The target is a four helix bundle protein from the Bacteroidota/Chlorobiota group, possibly a single domain of it.

Target sequence: MSLQNTFVQRTKLFVINVIKLYKELPNTTEAQIIGRQWVRCSSSVGANYRAACRARSQKEFSAKLSIVAEEADESIFWMEILIGVEIMSMEKLNYVFKEARKF

Starting antibody Fv, with heavy (H:) and light (L:) chains each numbered sequentially: VH: EVQLLESGGGVVQPGGSLRLSCAASGFTISNHDMNWVRQAPGRGLEWVSAIDFVTDITYYADSVKGRFTISRDNSKNTLYLQMNSLRAEDTAVYYCAKDLQGVNPTNPEENEEYWGQGTLVTVSS VL: DIVMTQSPLSLPVTPGEPASISCRSSQSLSEYELFTDLDWYLQKPGQSPQLLIYLVSIRASGVPDRFSGSGSGTDFTLKISRVEAEDVGVYYCMQDLEAPLTFGQGTRLEIK

In silico complex, binder last:
């Protein structure tokens, strides 16, 4: 069992939990705009990590992991925005933030 | 009600082995990060080991690496610490702790930290 | 390893008066502006440790609002606005930014 395969399940769980939290957002224009961006980049973490595990060269693998890191950092940015505009609390976002930081 | 009940402590000679158990109730152990923390008599807290609930990756303090093994049995809802090659400096009360890092992906109400009452391990000749 | 250093190590206090405990980390715990992984614990005499505050300033369930935390980077503070008799014990800070998780040495709070 490789560490890469273990992290495929971890990134999948991360995406699922972001989507669950997204469903709790209020139905206001700003929350929906922010939330859609958050879900897009968070889903990209999972999809690109899975693609990295199927990479056929070291160059392709590194490129996919760089995308994972960029999208994870963007997910953190949107979480900070959700807190800053008081749409979601730091307490609620703690788990998904800690996971995004590991990617 | 969440409870953690440690057992398996006792007196052992240097070089000996013990297996600690932590029986969990009120929550499912496989859904939470679990930790062992120890406290030598009259001393502060020292983190010993952890197991990640998603990946089963295990972590150890340098002082116990290669000698201690954390594991769990999900069918018994129990966490274990196998301690081998025990030394005098391993003498401590050993606590198990749930969600020491405050992580619960499924239910925020279950994201509360709990500690057991501890079990004493004494390593002396 | 991240070293956590507490001050003072012994803190005698008169009931009803404030108390303040300092914790310093050997490196910044603030990788991002928010979500600083610094927790505070209380171990009352004869008891297991209990979480008081996490993420620098968020009180754990059931913790009275006379407890508050603050700080960033490497410098953190736990404050008790009015010390009560049941607050006696040893207070620890802990970082959970990276393994190994590390605790401060502890601050023993006692009633004068």
């Amino acid at each position: 069992m490789s560490l890469q395969n273990t992290f495929v399940q971890r990134t999948k769980l991360f995406v699922i939990n972001v989507i669950k939290l997204y469903k709790e957002l209020p139905n206001t224009t700003e929350a929906q705009i922010i939330g859609r961006q958050w879900v897009r980049c968070s889903s990209s973490v999972g999809a690109n990590y899975r693609a990295a595990c199927r990479a056929r060269s070291q160059k392709e693998f590194s490129a996919k992991l760089s995308i994972v890191a960029e999208e994870a950092d963007e997910s953190i940015f949107w979480m900070e925005i959700l807190i800053g505009v008081e749409i979601m609390s730091m307490e609620k976002l703690n788990y998904v933030f800690k996971e995004a930081r590991k990617f | 009600e969440v409870q953690l009940l440690e057992s398996g402590g006792g007196v052992v000679q240097p070089g000996g082995s013990l297996r600690l158990s932590c029986a969990a109730s009120g929550f499912t152990i496989s859904n939470h990060d679990m930790n062992w923390v120890r406290q030598a008599p009259g001393r502060g807290l020292e983190w010993v080991s952890a197991i990640d609930f998603v990946t089963d990756i295990t972590y150890y303090a340098d002082s116990v690496k290669g000698r201690f093994t954390i594991s769990r049995d999900n069918s018994k809802n129990t966490l274990y610490l196998q301690m081998n090659s025990l030394r005098a400096e391993d003498t401590a009360v050993y606590y198990c702790a749930k969600d020491l890092q405050g992580v619960n992906p499924t239910n925020p109400e279950e994201n509360e930290e709990y500690w057991g009452q501890g079990t004493l391990v004494t390593v002396s000749s | 390893d991240i070293v956590m250093t507490q001050s003072p190590l012994s803190l005698p206090v008169t009931p009803g008066e404030p108390a303040s405990i300092s914790c310093r980390s050997s490196q910044s715990l603030s990788e991002y502006e928010l979500f600083t992984d610094l927790d505070w614990y209380l171990q009352k005499p004869g008891q297991s440790p209990q979480l008081l505050i996490y993420l620098v300033s968020i009180r754990a369930s059931g913790v009275p609002d006379r407890f508050s935390g603050s700080g960033s980077g490497t410098d953190f503070t736990l404050k008790i606005s009015r010390v009560e008799a049941e607050d006696v014990g040893v207070y620890y800070c802990m970082q959970d930014l990276e393994a190994p998780l590390t605790f401060g040495q502890g601050t023993r709070l006692e009633i004068k």

All structures and binding effects here are computed predictions, not measurements, and may be mistaken.

## Round 1: H:57, H:103, H:105, L:32

H:I57 grazes target L3, H:V103 and H:P105 rest on target Y95, and L:Y32 lies against target I76, F97 and R101. What happens with H:I57L, H:V103T, H:P105M and L:Y32E together?

Prediction: The modelled interaction gets weaker, and the starting design remains the parent sequence. No reliable pose emerges, so any explanation is tentative, but glutamate may suit the greasy I76 and F97 poorly.

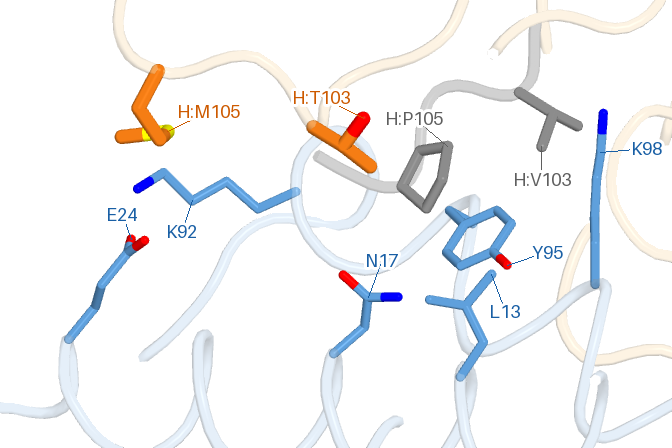
H:V103T and H:P105M are overlaid on the parent's pose near target Y95, with old side chains gray, new ones orange and target residues blue. Only one of the repeated predictions is pictured each time, with dashes for its possible hydrogen bonds; the text follows the consensus of the predictions, so the two can differ.

## Round 2: H:57, L:35, L:97

L:F35 nestles among target I83, M90, L93, N94 and F97, while H:I57 and L:L97 brush target L3 and R101, respectively. How do H:I57T, L:F35Y and L:L97Y fare?

Prediction: The set is computed to be unfavorable and is dropped. Its pose is uncertain, though the mostly nonpolar patch around L:35 may resist an added hydroxyl.

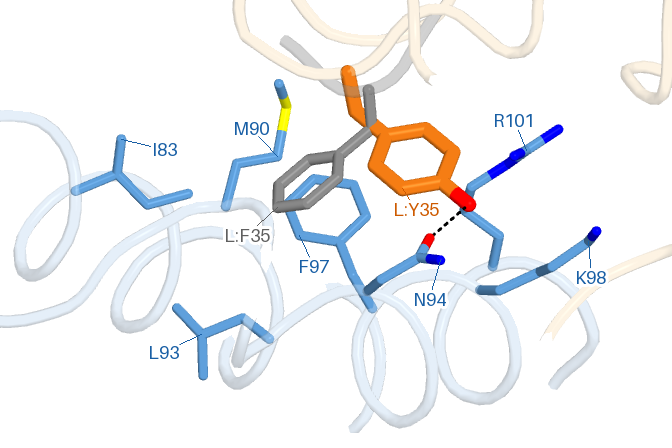
L:F35Y is shown with target I83, M90, L93, N94 and F97.

## Round 3: H:55, H:57, L:32, L:33

H:T55 sits on target T6, and L:Y32 on target I76, F97 and R101. H:I57 skims target L3, and L:E33 target E80. What follows from H:T55W, H:I57Y, L:Y32N and L:E33Y?

Prediction: They are predicted to impair binding, so the parent stays. Without a dependable pose, crowding by the new rings and loss of the L:32 ring are only possible causes.

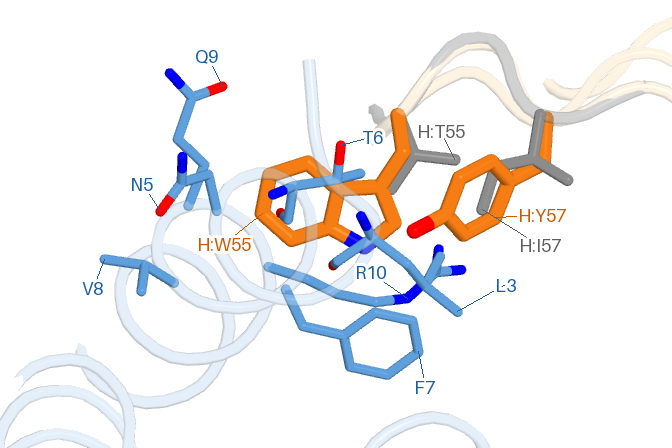
H:T55W and H:I57Y are overlaid on the parent's pose near target L3, T6 and F7.

## Round 4: L:34

In the first light-chain loop, L:L34 leans on target E80 and I83. What does L:L34Y do?

Prediction: This replacement is predicted to stabilize the complex and enters the parent sequence. Tyrosine keeps both contacts and reaches target M90, probably covering more nonpolar surface. Elsewhere, L:E33 gains a backbone hydrogen bond to target E80 and H:P105 meets target L21, while H:V103 loosens from target Y95.

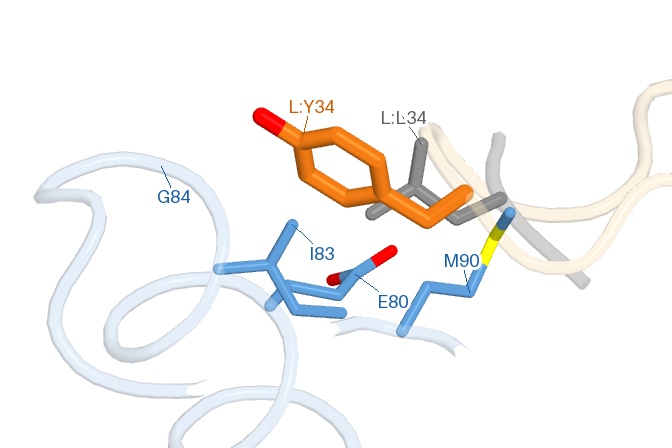
L:L34Y is shown with target E80, I83, G84 and M90.

## Round 5: H:103, L:31, L:34

L:Y34 covers target E80, I83 and M90, while H:V103 and L:E31 only graze target Y95 and R101, respectively. Where do H:V103K, L:E31D and L:Y34T lead?

Prediction: The modelled interaction weakens, and the variant is discarded. No pose can be trusted, but threonine is plausibly too short to replace the ring.

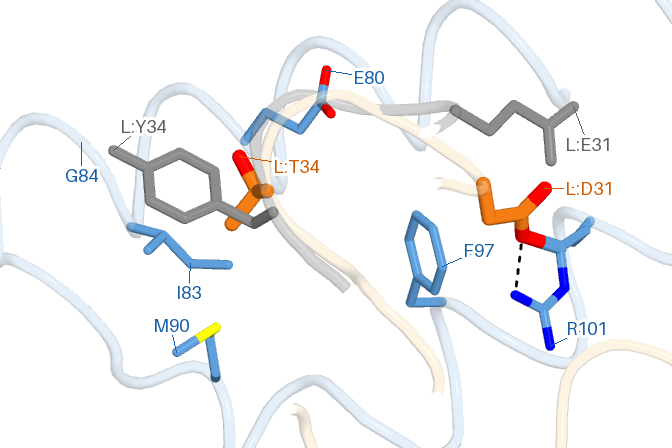
L:Y34T and L:E31D are shown with target E80, I83, M90 and R101.

## Round 6: L:31, L:34, L:58

L:E31 brushes target R101, L:Y34 spans target E80, I83 and M90, and L:I58 contacts target M90 and E91. What about L:E31D, L:Y34V and L:I58V?

Prediction: The combination is computed to be strongly unfavorable and is not kept. The pose is again unresolved. Shortening both L:34 and L:58 could leave target M90 poorly covered.

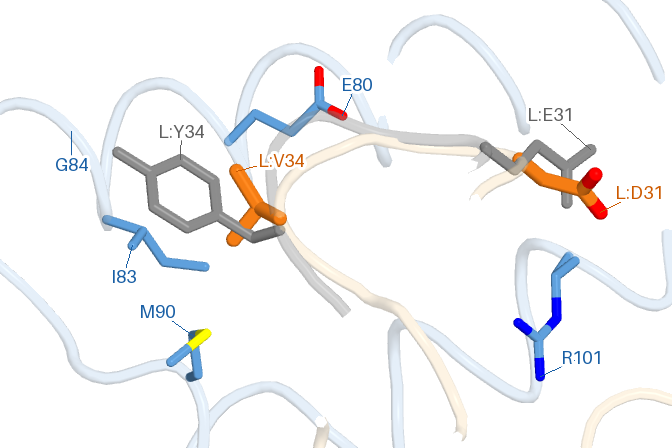
L:Y34V and L:E31D are shown with target E80, I83, M90 and R101.

## Round 7: H:101, H:106, L:58

In the third heavy-chain loop, H:Q101 skims target K98, and H:T106 target N17 and K20. L:I58 rests on target M90 and E91. How does the complex respond to H:Q101N, H:T106L and L:I58V?

Prediction: Binding is predicted to improve, and all three carry forward. H:N101 makes a backbone hydrogen bond to target K98, H:L106 settles against target K20, L21 and E24, and L:V58 retains target E91. Leucine may benefit from the hydrocarbon stems of those charged residues, although its contribution is not isolated.

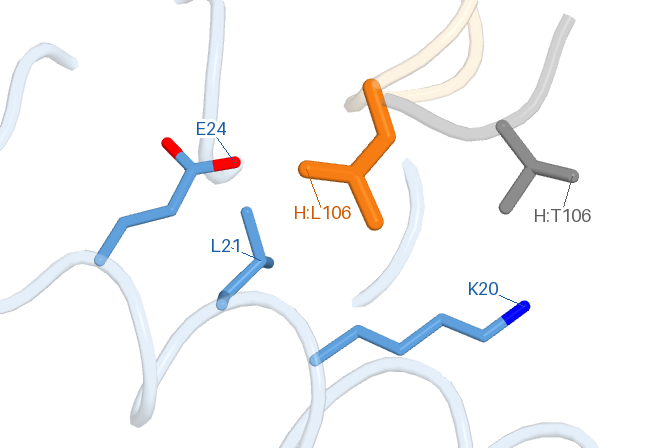
H:T106L is shown with target K20, L21 and E24, the earlier binder overlaid on the new pose.

## Round 8: L:35

L:F35 still sits among target I83, M90, L93, N94 and F97. What does L:F35Y do alone?

Prediction: It is predicted to destabilize the complex greatly, so phenylalanine stays. Tyrosine hydrogen bonds to target N94 and keeps F97, but shifts toward K98 and R101, abandoning I83, M90 and L93. L:Y34 also loses target M90. The new hydrogen bond apparently cannot repay the lost hydrophobic packing.

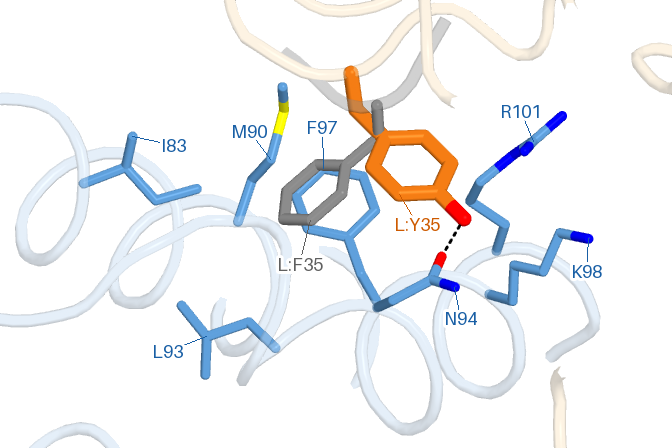
L:F35Y is shown with target I83, M90, L93, N94, F97, K98 and R101.

## Round 9: H:54, H:103, H:104

H:V54 lies on target Q9 and R10. H:N104 rests on target Y95, which H:V103 just reaches. What comes of H:V54I, H:V103Q and H:N104D?

Prediction: The modelled interaction gets stronger, making this the parent sequence. H:I54 contacts target R10 and L13, H:Q103 adds packing on L13 and a backbone hydrogen bond to N17, and H:D104 forms a salt bridge with target K20. Covering the leucine and pairing the lysine may both help.

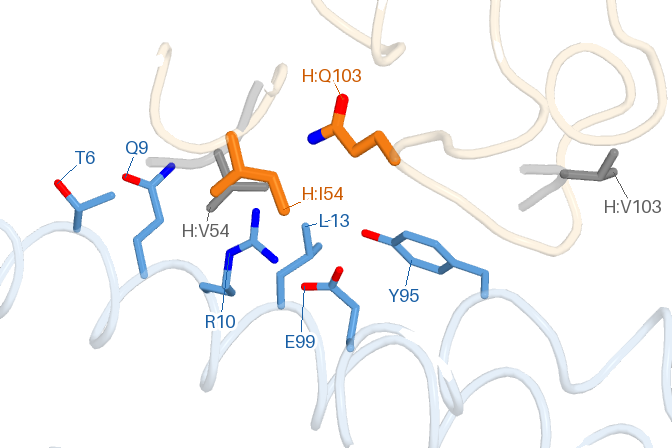
H:V54I and H:V103Q are shown with target Q9, R10, L13 and Y95.

## Round 10: L:55

In the second light-chain loop, L:L55 presses on target M90 and N94. How does L:L55T compare?

Prediction: Computed binding is essentially unchanged, and the parent is retained. Threonine only skims target M90, N94 and K98. H:D52 loses its salt bridge to target K102, while L:Y32 and L:F35 gain contacts with target R101, perhaps compensating.

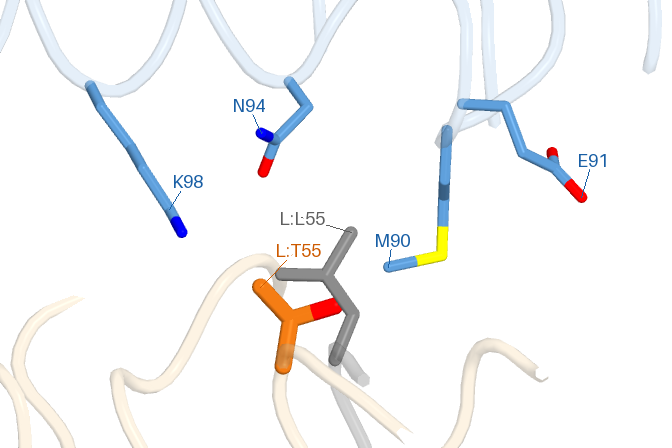
L:L55T is shown with target M90, E91, N94 and K98.

## Round 11: H:52, L:32, L:54

H:D52 forms salt bridges with target R10 and K102, L:Y32 contacts target I76 and F97, and framework residue L:Y54 meets target E91. What is the effect of H:D52G, L:Y32F and L:Y54H?

Prediction: They are predicted to impair binding severely and are rejected. No credible pose is available. Glycine cannot pair with the target's positive charges, a plausible cost, but the other replacements may contribute.

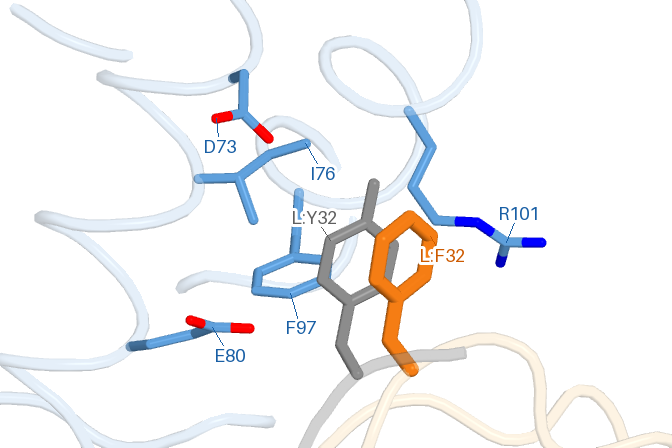
L:Y32F is shown with target I76, F97 and R101.

## Round 12: H:54, H:105, H:106

H:I54 touches target R10 and L13, H:P105 target N17, L21 and Y95, and H:L106 target K20 and E24. What do H:I54L, H:P105E and H:L106V bring?

Prediction: The modelled interaction holds about level, and the parent stands. H:L54 keeps only target R10, H:E105 moves against target K92, and H:V106 grazes target N17. The contacts do not explain why losing this packing costs so little.

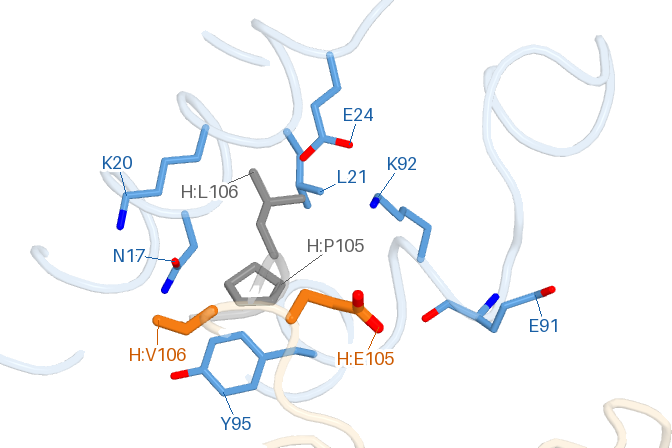
H:P105E and H:L106V are shown with target N17, K20, L21, K92 and Y95.

## Round 13: H:103, L:34, L:96

H:Q103 engages target L13 and N17, L:Y34 covers target E80, I83 and M90, and L:D96 pairs with target K98. How do H:Q103T, L:Y34V and L:D96E perform?

Prediction: This set is computed to be highly unfavorable and is set aside. The N17 backbone hydrogen bond and K98 salt bridge survive. However, H:T103 loses target L13, L:V34 loses target M90, and L:F35 slips off target M90 and N94. Thinner hydrophobic packing is the likely cause.

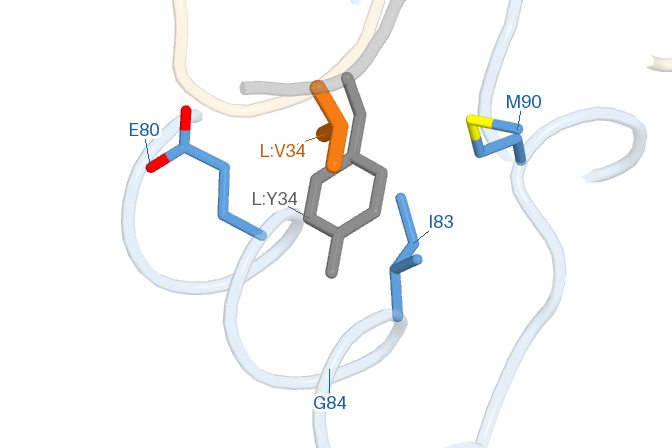
L:Y34V is shown with target E80, I83, G84 and M90.

## Round 14: H:53, H:105, H:108, L:56

H:F53 rests on target Y95, and H:P105 on target N17, L21 and Y95. Neither H:P108 nor L:V56 has a lasting target contact. What results from H:F53A, H:P105V, H:P108E and L:V56A?

Prediction: The replacements are predicted to stabilize the complex, and all join the parent sequence. H:V105 preserves proline's packing and adds a backbone hydrogen bond to target N17. H:E108 brushes target K92, and neither alanine makes steady contact. H:N101 also hydrogen bonds to target N94, and H:T55 reaches target F7. Removing the prolines may let the loop settle better, though no replacement can be credited individually.

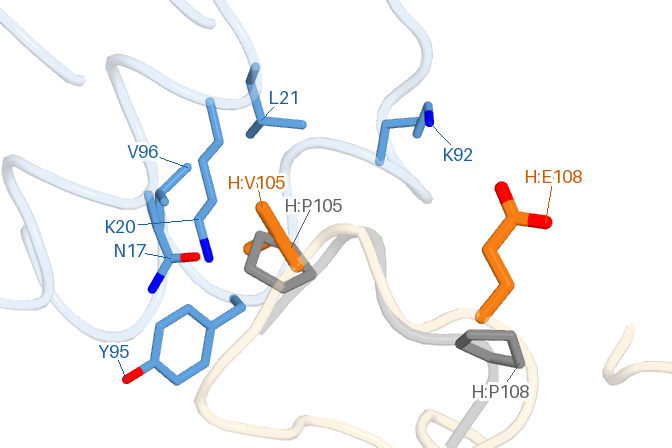
H:P105V and H:P108E are shown with target N17, L21, K92 and Y95.

## Round 15: L:58

L:V58 sits against target E91. What happens with L:V58H?

Prediction: The modelled interaction gets much weaker, so valine remains. Histidine keeps that contact and adds a hydrogen bond to target E91. H:D52 loses target K102, but that also happens in round 10 without a clear penalty, so the contacts leave this drop unexplained.

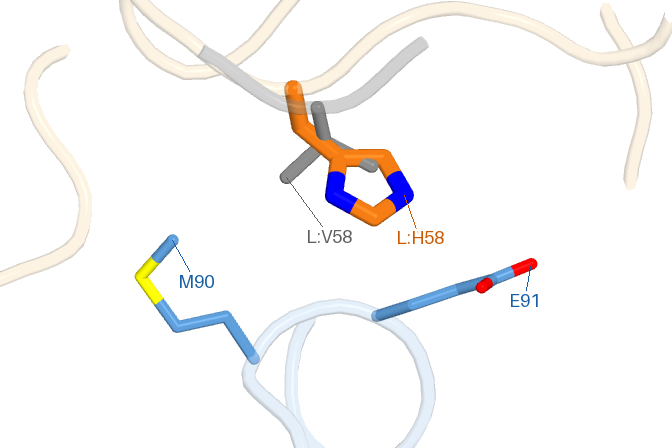
L:V58H is shown with target M90 and E91.

## What this target wants

The best design comes from round 14 and combines the replacements of rounds 4, 7, 9 and 14. It has a confidently modelled interface and is predicted to bind far better than the start.

Final sequence: VH: EVQLLESGGGVVQPGGSLRLSCAASGFTISNHDMNWVRQAPGRGLEWVSAIDAITDITYYADSVKGRFTISRDNSKNTLYLQMNSLRAEDTAVYYCAKDLNGQDVLNEEENEEYWGQGTLVTVSS VL: DIVMTQSPLSLPVTPGEPASISCRSSQSLSEYEYFTDLDWYLQKPGQSPQLLIYLASVRASGVPDRFSGSGSGTDFTLKISRVEAEDVGVYYCMQDLEAPLTFGQGTRLEIK

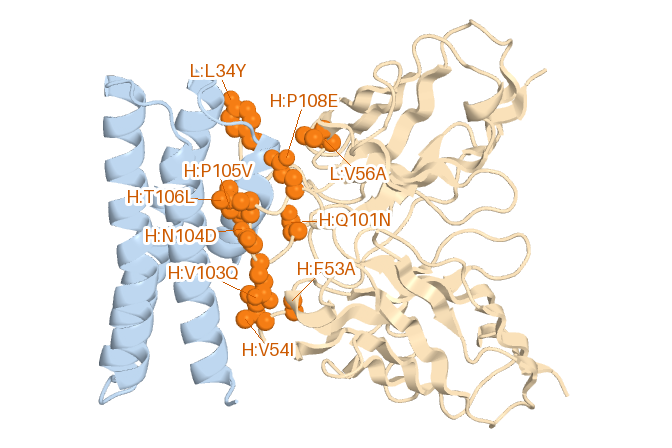
The final complex is shown with the target pale blue, the binder pale orange and the replaced side chains as orange spheres.

The predictions favor aromatic cover for the target's hydrophobic patch at I83, M90, L93 and F97, with phenylalanine at L:35 and tyrosine at L:34. Both preferences rest on single replacements. Neighboring L:Y32 covers target I76 and F97, though it is never changed alone.

The favored design also meets the target's positive charges with acids: H:D52 at R10 and K102, H:D104 at K20, L:D37 at K98 and R101, and L:D96 at K98. Nonpolar H:I54, H:V105 and H:L106 pack along the target from R10 to E24, while H:Q103 and H:V105 make backbone hydrogen bonds to target N17 and H:N101 bonds to target N94. Support here comes from grouped replacements or modelled contacts alone, and H:54, H:105 and H:106 show some tolerance, as does L:55.

The predictions argue against tyrosine at L:35, histidine in place of the small nonpolar valine at L:58 and, less directly, short side chains at L:34 or losing the acid at H:52. On this surface, an extra hydrogen bond does not by itself improve predicted binding.